# Mutations in an antibody Fv designed against a pro-neuregulin-1-like protein

The target was an avian protein resembling the membrane-bound isoform of pro-neuregulin-1, possibly a single domain of it.

Target sequence: PPKLKEMKNQEAAVGQKLVLRCETTSEYPALRFKWLKNGKEITKKNRPENIKIPKKQKKYSELHIYRATLADAGEYACRVSSKLGNDSTKASVIITDTNESTSKIPASTEGTKTSS

Starting Fv: VH: DVQLQESGPSLVKPSQTLSLTCSVTGDSITSDFWSWIRKFPGNRLEYMGFVSQKGRTVYNPSLKSRISITRDTSKNQYYLDLNSVTTEDTATYYCANASLVYWGQGTLVTVSA VL: DIVLTQSPATLSVTPGNSVSLSCRASQSVSFFLHWYQQKSHESPRLLIKYTSILLSGIPSRFSGSGSGTDFTLSINSVETEDFGMYFCQQDNNFPYTFGGGTKLEIK

Structure prediction before any mutation:
Amino acid sequence: PPKLKEMKNQEAAVGQKLVLRCETTSEYPALRFKWLKNGKEITKKNRPENIKIPKKQKKYSELHIYRATLADAGEYACRVSSKLGNDSTKASVIITDTNESTSKIPASTEGTKTSS
Amino acid sequence: DVQLQESGPSLVKPSQTLSLTCSVTGDSITSDFWSWIRKFPGNRLEYMGFVSQKGRTVYNPSLKSRISITRDTSKNQYYLDLNSVTTEDTATYYCANASLVYWGQGTLVTVSA
Amino acid sequence: DIVLTQSPATLSVTPGNSVSLSCRASQSVSFFLHWYQQKSHESPRLLIKYTSILLSGIPSRFSGSGSGTDFTLSINSVETEDFGMYFCQQDNNFPYTFGGGTKLEIK
């Protein structure tokens, strides 16, 4: 089955761009990638306008967040699949608002603290 | 290989601040998110919070601003401060990376008068 | 907070027999459910990530299954080294939470 590298957790200020890369350790044929936020699959139907998922490459898929907002914070997962099996990896995304010195992480989280 | 080790006092009086150090070897603390977890008597585990690669923190709301996680990148250490402790804070405290793959050995901290 | 309920609290088993440990979440955690083993005087050790993915170095007699709210850790042909505590943990939603544990002990 395919194996994924661990995805790095990310942090950015409101308005910045983020890129999450979901990458396998080797080339595998016929890989399919799926992205989720807080357990819900990101599809063309539900994808926010500021999120793009470019066409995958041989070993990876990327999720791009443009002009991040506090709503973009959360737990992002990638699942890769093939006929031989699946693997998954996750990254936590923190978004800070420098005007209010707040940070946010997955939808169930409130009362977070930032340092600067 | 990444290794984590907790250090600090084993006994803290009520109302004081519990302060612990996690020393990380085998990797830079700027390469990951780092966390504190505690295990109460009776085997209940609680994820206390983490600090990001750039020093930002996220805390379990249950700790109500009593918690502070800080770090010193020059020493490759990060720290837990838990203010205004009571006997209910008696637990074994673990440091770990935020995804809970690498754990320290744990240190028992007793809060007693 | 997402509550993870593990059952049974204690499992007594003769080595060589197979067991299943249950973890039920109060709301869906999708597949973000992980299993840890903790032996006396040791730190937790990750066994299975993302419901069913066995970590390198973990014996193949361990397996995981489930999705959403119901998850199972299975151990085929329990060995004496397997006795100890088992915890499930979710990281779908912060704060991340753990189950109350299942103690696996010799019968």
């Amino acid at each position: 089955p395919p194996k994924l590298k661990e995805m790095k957790n990310q942090e950015a200020a409101v308005g910045q761009k983020l890129v999450l890369r979901c990458e396998t350790t080797s080339e595998y044929p016929a890989l399919r990638f799926k992205w989720l936020k807080n357990g819900k699959e990101i599809t063309k139907k539900n994808r926010p306008e500021n999120i793009k998922i470019p066409k995958k490459q041989k070993k990876y898929s990327e999720l791009h967040i443009y002009r991040a907002t506090l709503a973009d914070a959360g737990e992002y997962a990638c699942r890769v699949s093939s006929k031989l099996g699946n693997d998954s990896t996750k990254a936590s995304v923190i978004i800070t608002d420098t005007n209010e010195s707040t940070s946010k992480i997955p939808a169930s989280t409130e009362g977070t603290k930032t340092s600067s | 290989d990444v290794q984590l080790q907790e250090s600090g006092p084993s006994l803290v009086k009520p109302s004081q601040t519990l302060s612990l150090t996690c020393s990380v070897t085998g990797d830079s603390i700027t390469s990951d998110f780092w966390s504190w977890i505690r295990k109460f008597p009776g085997n209940r585990l609680e994820y206390m919070g983490f600090v990001s690669q750039k020093g930002r923190t996220v805390y379990n709301p249950s700790l109500k601003s009593r918690i502070s996680i800080t770090r010193d990148t020059s020493k490759n250490q990060y720290y837990l401060d838990l203010n205004s402790v009571t006997t209910e804070d008696t637990a074994t405290y673990y440091c770990a990376n935020a995804s809970l793959v690498y754990w320290g050995q744990g240190t028992l901290v007793t809060v007693s008068a | 907070d997402i509550v993870l309920t593990q059952s049974p609290a204690t499992l007594s088993v003769t080595p060589g027999n197979s067991v299943s440990l249950s973890c039920r979440a109060s709301q869906s955690v999708s597949f973000f459910l992980h299993w840890y083993q903790q032996k006396s005087h040791e730190s937790p050790r990750l066994l299975i990530k993302y419901t069913s993915i066995l970590l390198s170095g973990i014996p193949s007699r361990f397996s995981g299954s489930g999705s959403g709210t119901d998850f199972t850790l299975s151990i085929n042909s329990v060995e004496t080294e397997d006795f100890g505590m088992y915890f499930c943990q979710q990281d779908n939603n912060f704060p991340y939470t753990f189950g109350g544990g299942t103690k696996l002990e010799i019968k």

Numbering is sequential along each chain. Antibody residues are labelled heavy or light, and unlabelled residues belong to the target. The site comprised strand residues, including Glu11, Glu75 and much of the stretch from Asp87 to Thr96, with loop residues such as Asn9 and Gly39.

All structures and effects were computed by structure prediction, and none was measured. Each variant was made from, and compared with, the best design so far, termed the template.

## Light phenylalanine 94 to aspartate

This mutation was predicted to make the Fv a poorer binder than the starting template. In CDR-L3, light Phe94 had rested against Ile105 and Pro106. The variant could not be placed reliably, perhaps because a short, charged side chain suits such nonpolar neighbours badly.

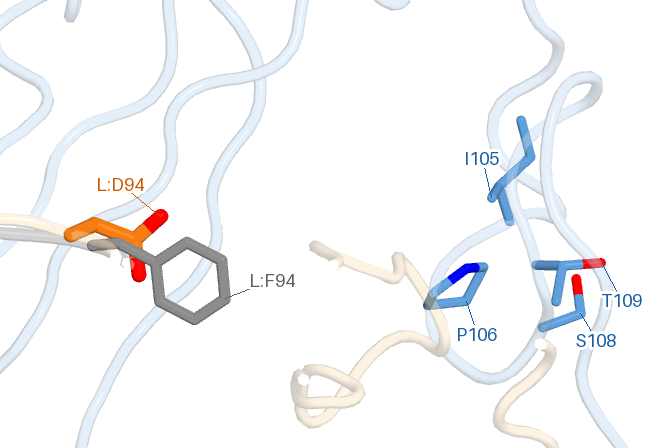
Light phenylalanine 94 to aspartate near Ile105 and Pro106, with the old side chain gray, the new one orange and target residues blue. Throughout, dashed lines are the polar contacts of just the one model drawn; the text counts only contacts that most of the models share.

## Heavy glycine 55 to tyrosine

The modelled complex remained about as stable after this mutation. Heavy Gly55, in CDR-H2, had only grazed Glu11, and the added ring found no lasting partner. Light Lys49 lost its salt bridge to Glu6. The template was kept.

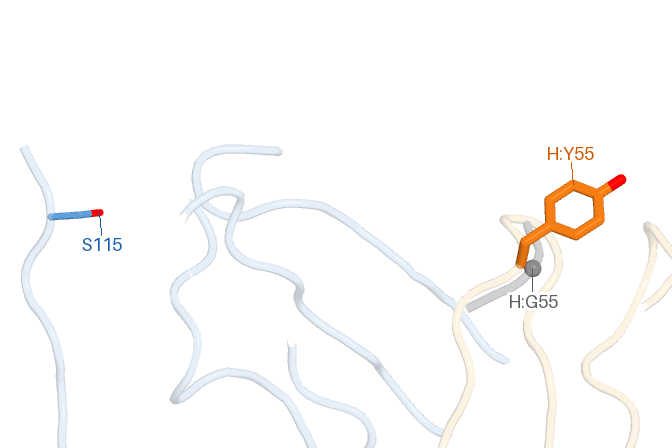
Heavy glycine 55 to tyrosine, shown with Ser115.

## Heavy phenylalanine 33 to leucine; light tyrosine 50 to phenylalanine, asparagine 92 to serine and tyrosine 96 to leucine

With these mutations, predicted binding came out weaker than for the template. Heavy Phe33 had covered Asn9, Gln10 and Ile94. Light Tyr50 and light Asn92 had hydrogen-bonded to the backbones of Lys90 and Gly39, respectively, and light Tyr96 to Glu75 and Ser92. No dependable pose emerged. Removing rings and hydroxyls plausibly cost packing and hydrogen bonds, but no single mutation could be blamed.

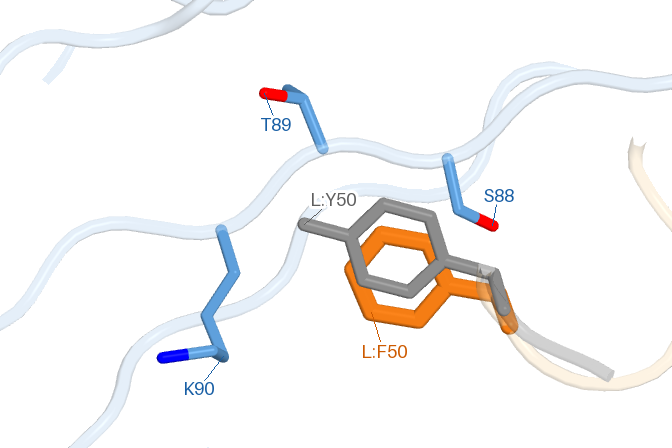
Light tyrosine 50 to phenylalanine beside Ser88, Thr89 and Lys90.

## Heavy glutamine 53 to lysine; light serine 30 to asparagine, aspartate 91 to serine and asparagine 93 to glycine

The prediction for this set was a probable loss in affinity. Light Asp91 had formed a salt bridge with Lys90, and light Ser30 had lain against Gly39, while the other two positions made little or no contact. The variant's placement was uncertain. Serine cannot balance the charge of Lys90, which offered one untested explanation.

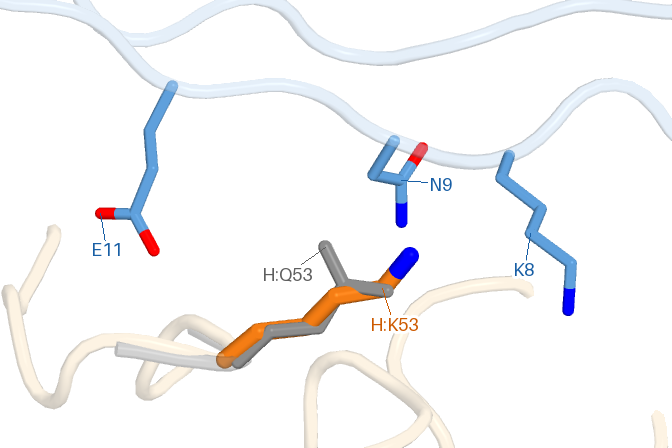
Heavy glutamine 53 to lysine near Lys8, Asn9 and Glu11.

## Light proline 95 to glutamine

This mutation was predicted to yield a far superior binder, which became the template. Light Pro95 had made no persistent contact, and the glutamine merely brushed Ser108, but the Fv shifted on the target. Heavy Asp27 gained a salt bridge to Lys8, light Lys49 switched from Glu6 to Asp87, and light Asn92 lost its bond to Gly39. Proline restricts the backbone, so its removal may have let CDR-L3 settle into a better fit.

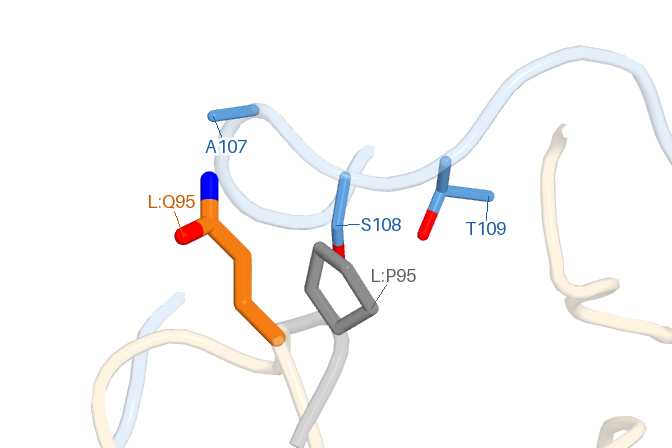
Light proline 95 to glutamine near Ala107, Ser108 and Thr109.

## Heavy phenylalanine 50 to glutamate

The modelled complex weakened greatly with this mutation. Heavy Phe50, in CDR-H2, had packed against Ile94, and the variant had no credible pose. A carboxylate is costly to bury against a hydrocarbon side chain, so this patch probably needed a nonpolar partner.

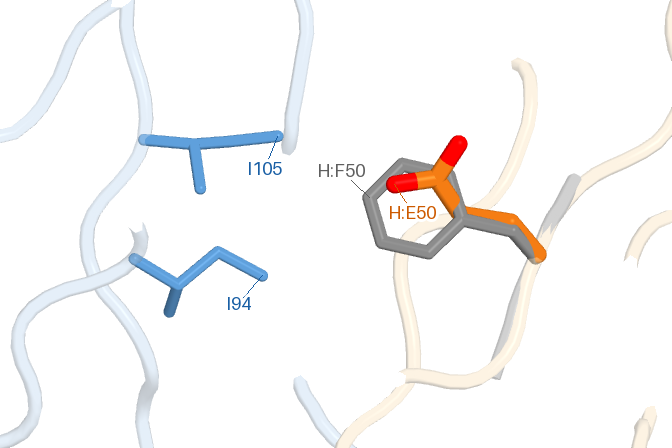
Heavy phenylalanine 50 to glutamate, overlaid on the earlier design's pose, with Ile94 and Ile105.

## Light phenylalanine 32 to tyrosine

Predicted binding came out about equal to that of the template, which was retained. The CDR-L1 ring still met Gly39, Ala77 and Lys90, although it no longer packed against Asn38. The hydroxyl added no hydrogen bond to the target, suggesting that the ring was the useful part.

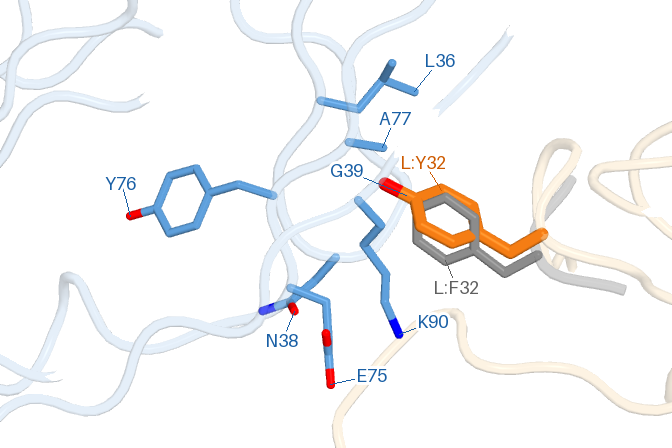
Light phenylalanine 32 to tyrosine among Asn38, Gly39, Ala77 and Lys90.

## Heavy aspartate 27 to serine, phenylalanine 33 to aspartate and glycine 55 to serine; light isoleucine 53 to threonine

Here the prediction was a large loss in affinity. In the template, heavy Asp27 paired with Lys8, heavy Phe33 covered Asn9, Gln10 and Ile94, and light Ile53 touched Asp87 and Ser88; heavy Gly55 had no regular partner. The variant could not be positioned with confidence. A new charge beside Ile94 was a plausible cause, but was not tested alone.

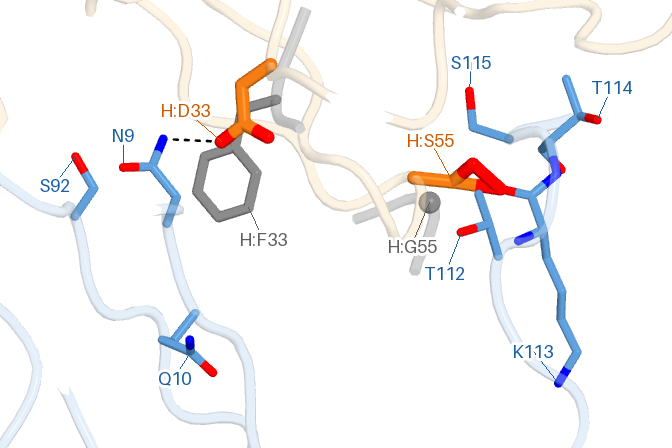
Heavy phenylalanine 33 to aspartate and glycine 55 to serine, shown with Asn9, Gln10, Ser92 and Thr112 to Ser115.

## Light aspartate 91 to glutamate

This mutation was predicted to give a binder inferior to the template. The glutamate kept the salt bridge to Lys90 and also packed against it, but the pose moved. The contacts did not explain the loss, though the longer side chain may have fitted less well.

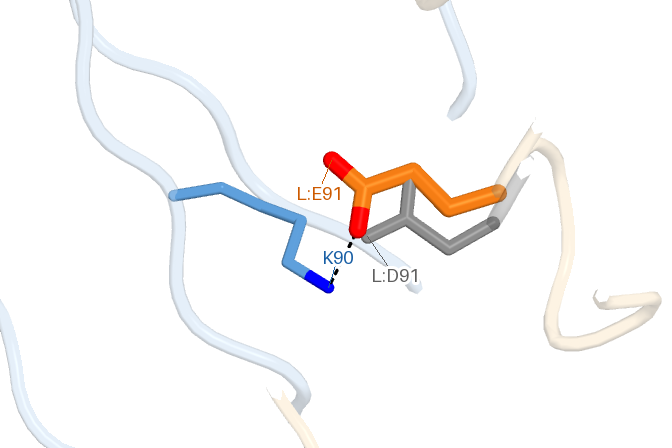
Light aspartate 91 to glutamate beside Lys90.

## Heavy alanine 98 to arginine

Owing to this mutation, the modelled complex strengthened greatly, and the variant became the template. Heavy Ala98, in the short CDR-H3, had scarcely reached Asn9. The arginine formed a salt bridge with Glu75 and a hydrogen bond with Ser92, so its length and positive charge likely drove the gain. As the pose shifted, heavy Phe33 gained packing against Ser92 and light Phe32 against Leu36, while heavy Asp27 lost its bridge to Lys8.

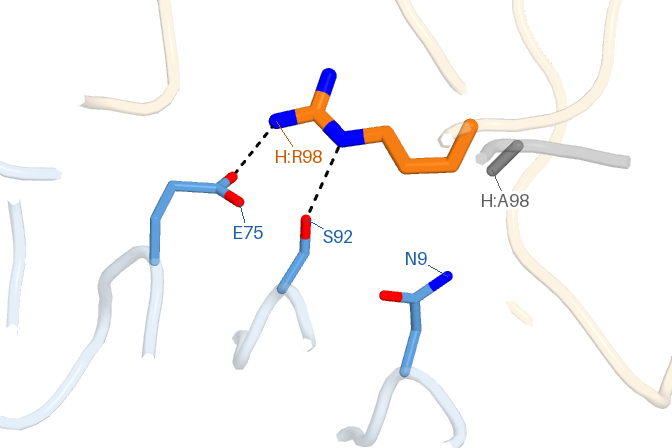
Heavy alanine 98 to arginine with Asn9, Glu75 and Ser92.

## Light asparagine 93 to glycine

Computed binding came out level with that of the template, which was kept. Both residues only skimmed Asn38 and Glu75, suggesting that this side chain contributed little. In a shifted pose, light Asn92 regained its bond to the Gly39 backbone, while light Tyr96 stopped packing against Glu75.

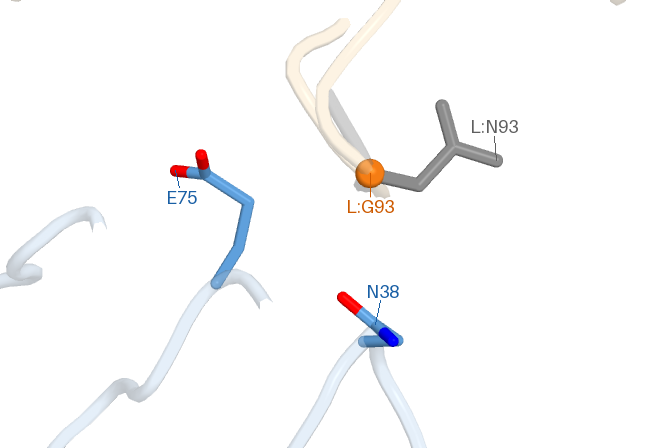
Light asparagine 93 to glycine near Asn38 and Glu75.

## Heavy glutamine 53 to lysine; light serine 30 to asparagine, asparagine 92 to threonine and asparagine 93 to glycine

The prediction for this combination was a gain in affinity, and it became the template. Light Asn30 hydrogen-bonded to the Gly39 backbone, where serine had only packed, and heavy Lys53 preserved the glutamine's bond to the Asn9 backbone. Light Thr92 gave up a bond to the Asn38 backbone, light Gly93 stayed marginal, and light Phe94 gained contact with Ile94. Credit could not be assigned to one mutation.

Three of these mutations had appeared in the unfavourable set that removed light Asp91. That was consistent with a need for its salt bridge, although the templates also differed.

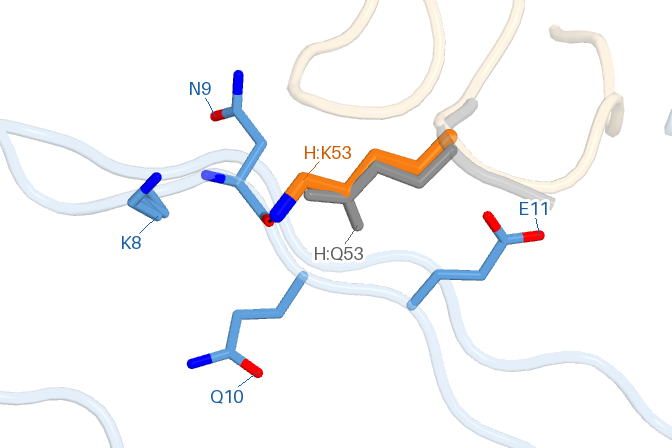
Heavy glutamine 53 to lysine beside Lys8, Asn9, Gln10 and Glu11.

## Heavy aspartate 32 to proline

This variant was predicted to bind on a par with the template and was not adopted. Heavy Asp32, in CDR-H1, had hydrogen-bonded to Asn9, whereas proline made no sustained contact. The pose shifted, and heavy Lys53 traded its bond to Asn9 for one to Glu11. New packing of heavy Thr30 against Lys8 and heavy Arg56 against Ile94 may have offset the losses.

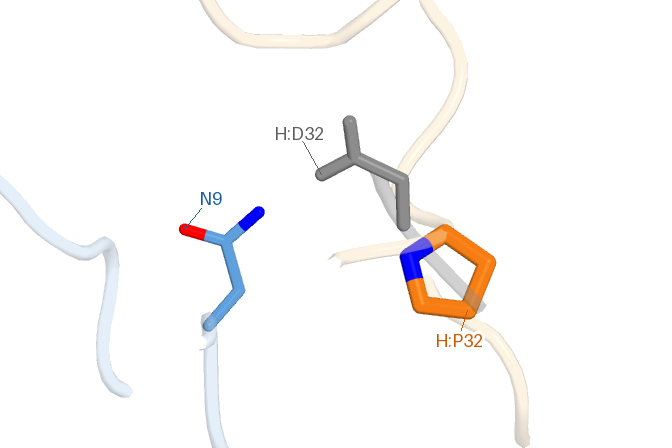
Heavy aspartate 32 to proline near Asn9.

## Light isoleucine 53 to histidine

The modelled complex stayed about as strong as before, and the template stood. Light Ile53, in CDR-L2, had leaned on Asp87, while histidine hydrogen-bonded to the side chain and backbone of Asn86. The pose moved and light Lys49 lost its salt bridge to Asp87, possibly cancelling the benefit.

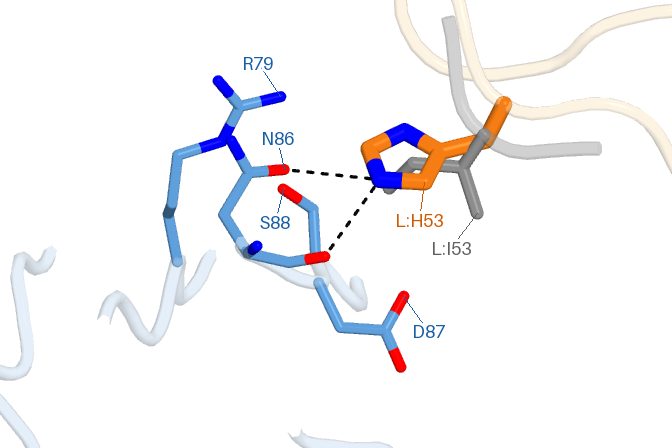
Light isoleucine 53 to histidine with Arg79, Asn86, Asp87 and Ser88.

## Heavy serine 52 to isoleucine and tyrosine 59 to phenylalanine; light phenylalanines 31 and 32 to tyrosine

With these mutations, predicted binding fell below that of the template. Heavy Ile52 packed against Glu11 and Ile94 but could not supply the serine's hydrogen bond to Glu11. Heavy Phe59 gained contact with Gly111, and both new tyrosines kept their predecessors' partners. The pose shifted, and light Tyr96 lost its bond to Glu75. Depriving two carboxylates of hydrogen bonds may have outweighed the added packing, though the individual effects were unresolved.

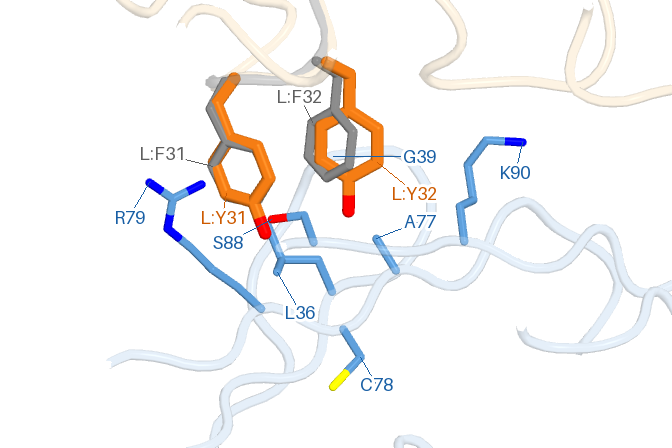
Light phenylalanines 31 and 32 to tyrosine near Leu36, Gly39, Ala77, Arg79 and Lys90.

## Final design and preferences of the site

The best design carried heavy Lys53 and Arg98 with light Asn30, Thr92, Gly93 and Gln95. Its interface was modelled confidently, and it was predicted to bind far better than the starting Fv.

Final Fv: VH: DVQLQESGPSLVKPSQTLSLTCSVTGDSITSDFWSWIRKFPGNRLEYMGFVSKKGRTVYNPSLKSRISITRDTSKNQYYLDLNSVTTEDTATYYCANRSLVYWGQGTLVTVSA VL: DIVLTQSPATLSVTPGNSVSLSCRASQSVNFFLHWYQQKSHESPRLLIKYTSILLSGIPSRFSGSGSGTDFTLSINSVETEDFGMYFCQQDTGFQYTFGGGTKLEIK

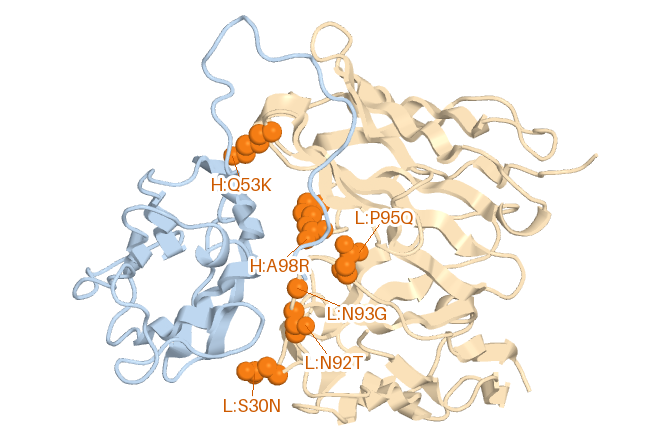
The final complex, with the target pale blue, the binder pale orange and side chains that differ from the start as orange spheres.

The predictions favoured a long, positive side chain at heavy 98 to reach Glu75 and Ser92, a short acid at light 91 opposite Lys90, and glutamine over proline at light 95. Aromatic rings carried much of the packing: heavy Phe33, heavy Phe50 and light Phe94 around Ile94, light Phe31 and light Phe32 around Leu36, and light Tyr50 along Ser88 and Thr89. The favoured design also supplied hydrogen bonds from heavy Ser52 to Glu11, light Tyr96 to Glu75 and light Asn30 to Gly39, although these were not tested singly.

Heavy 32 and 55 and light 32, 53 and 93 tolerated the single mutations tried, without predicted gain. The predictions argued against acids at heavy 50, light 94 and possibly heavy 33, against lengthening light Asp91, and more tentatively against removing the polar partners of Glu11, Glu75 and Lys90.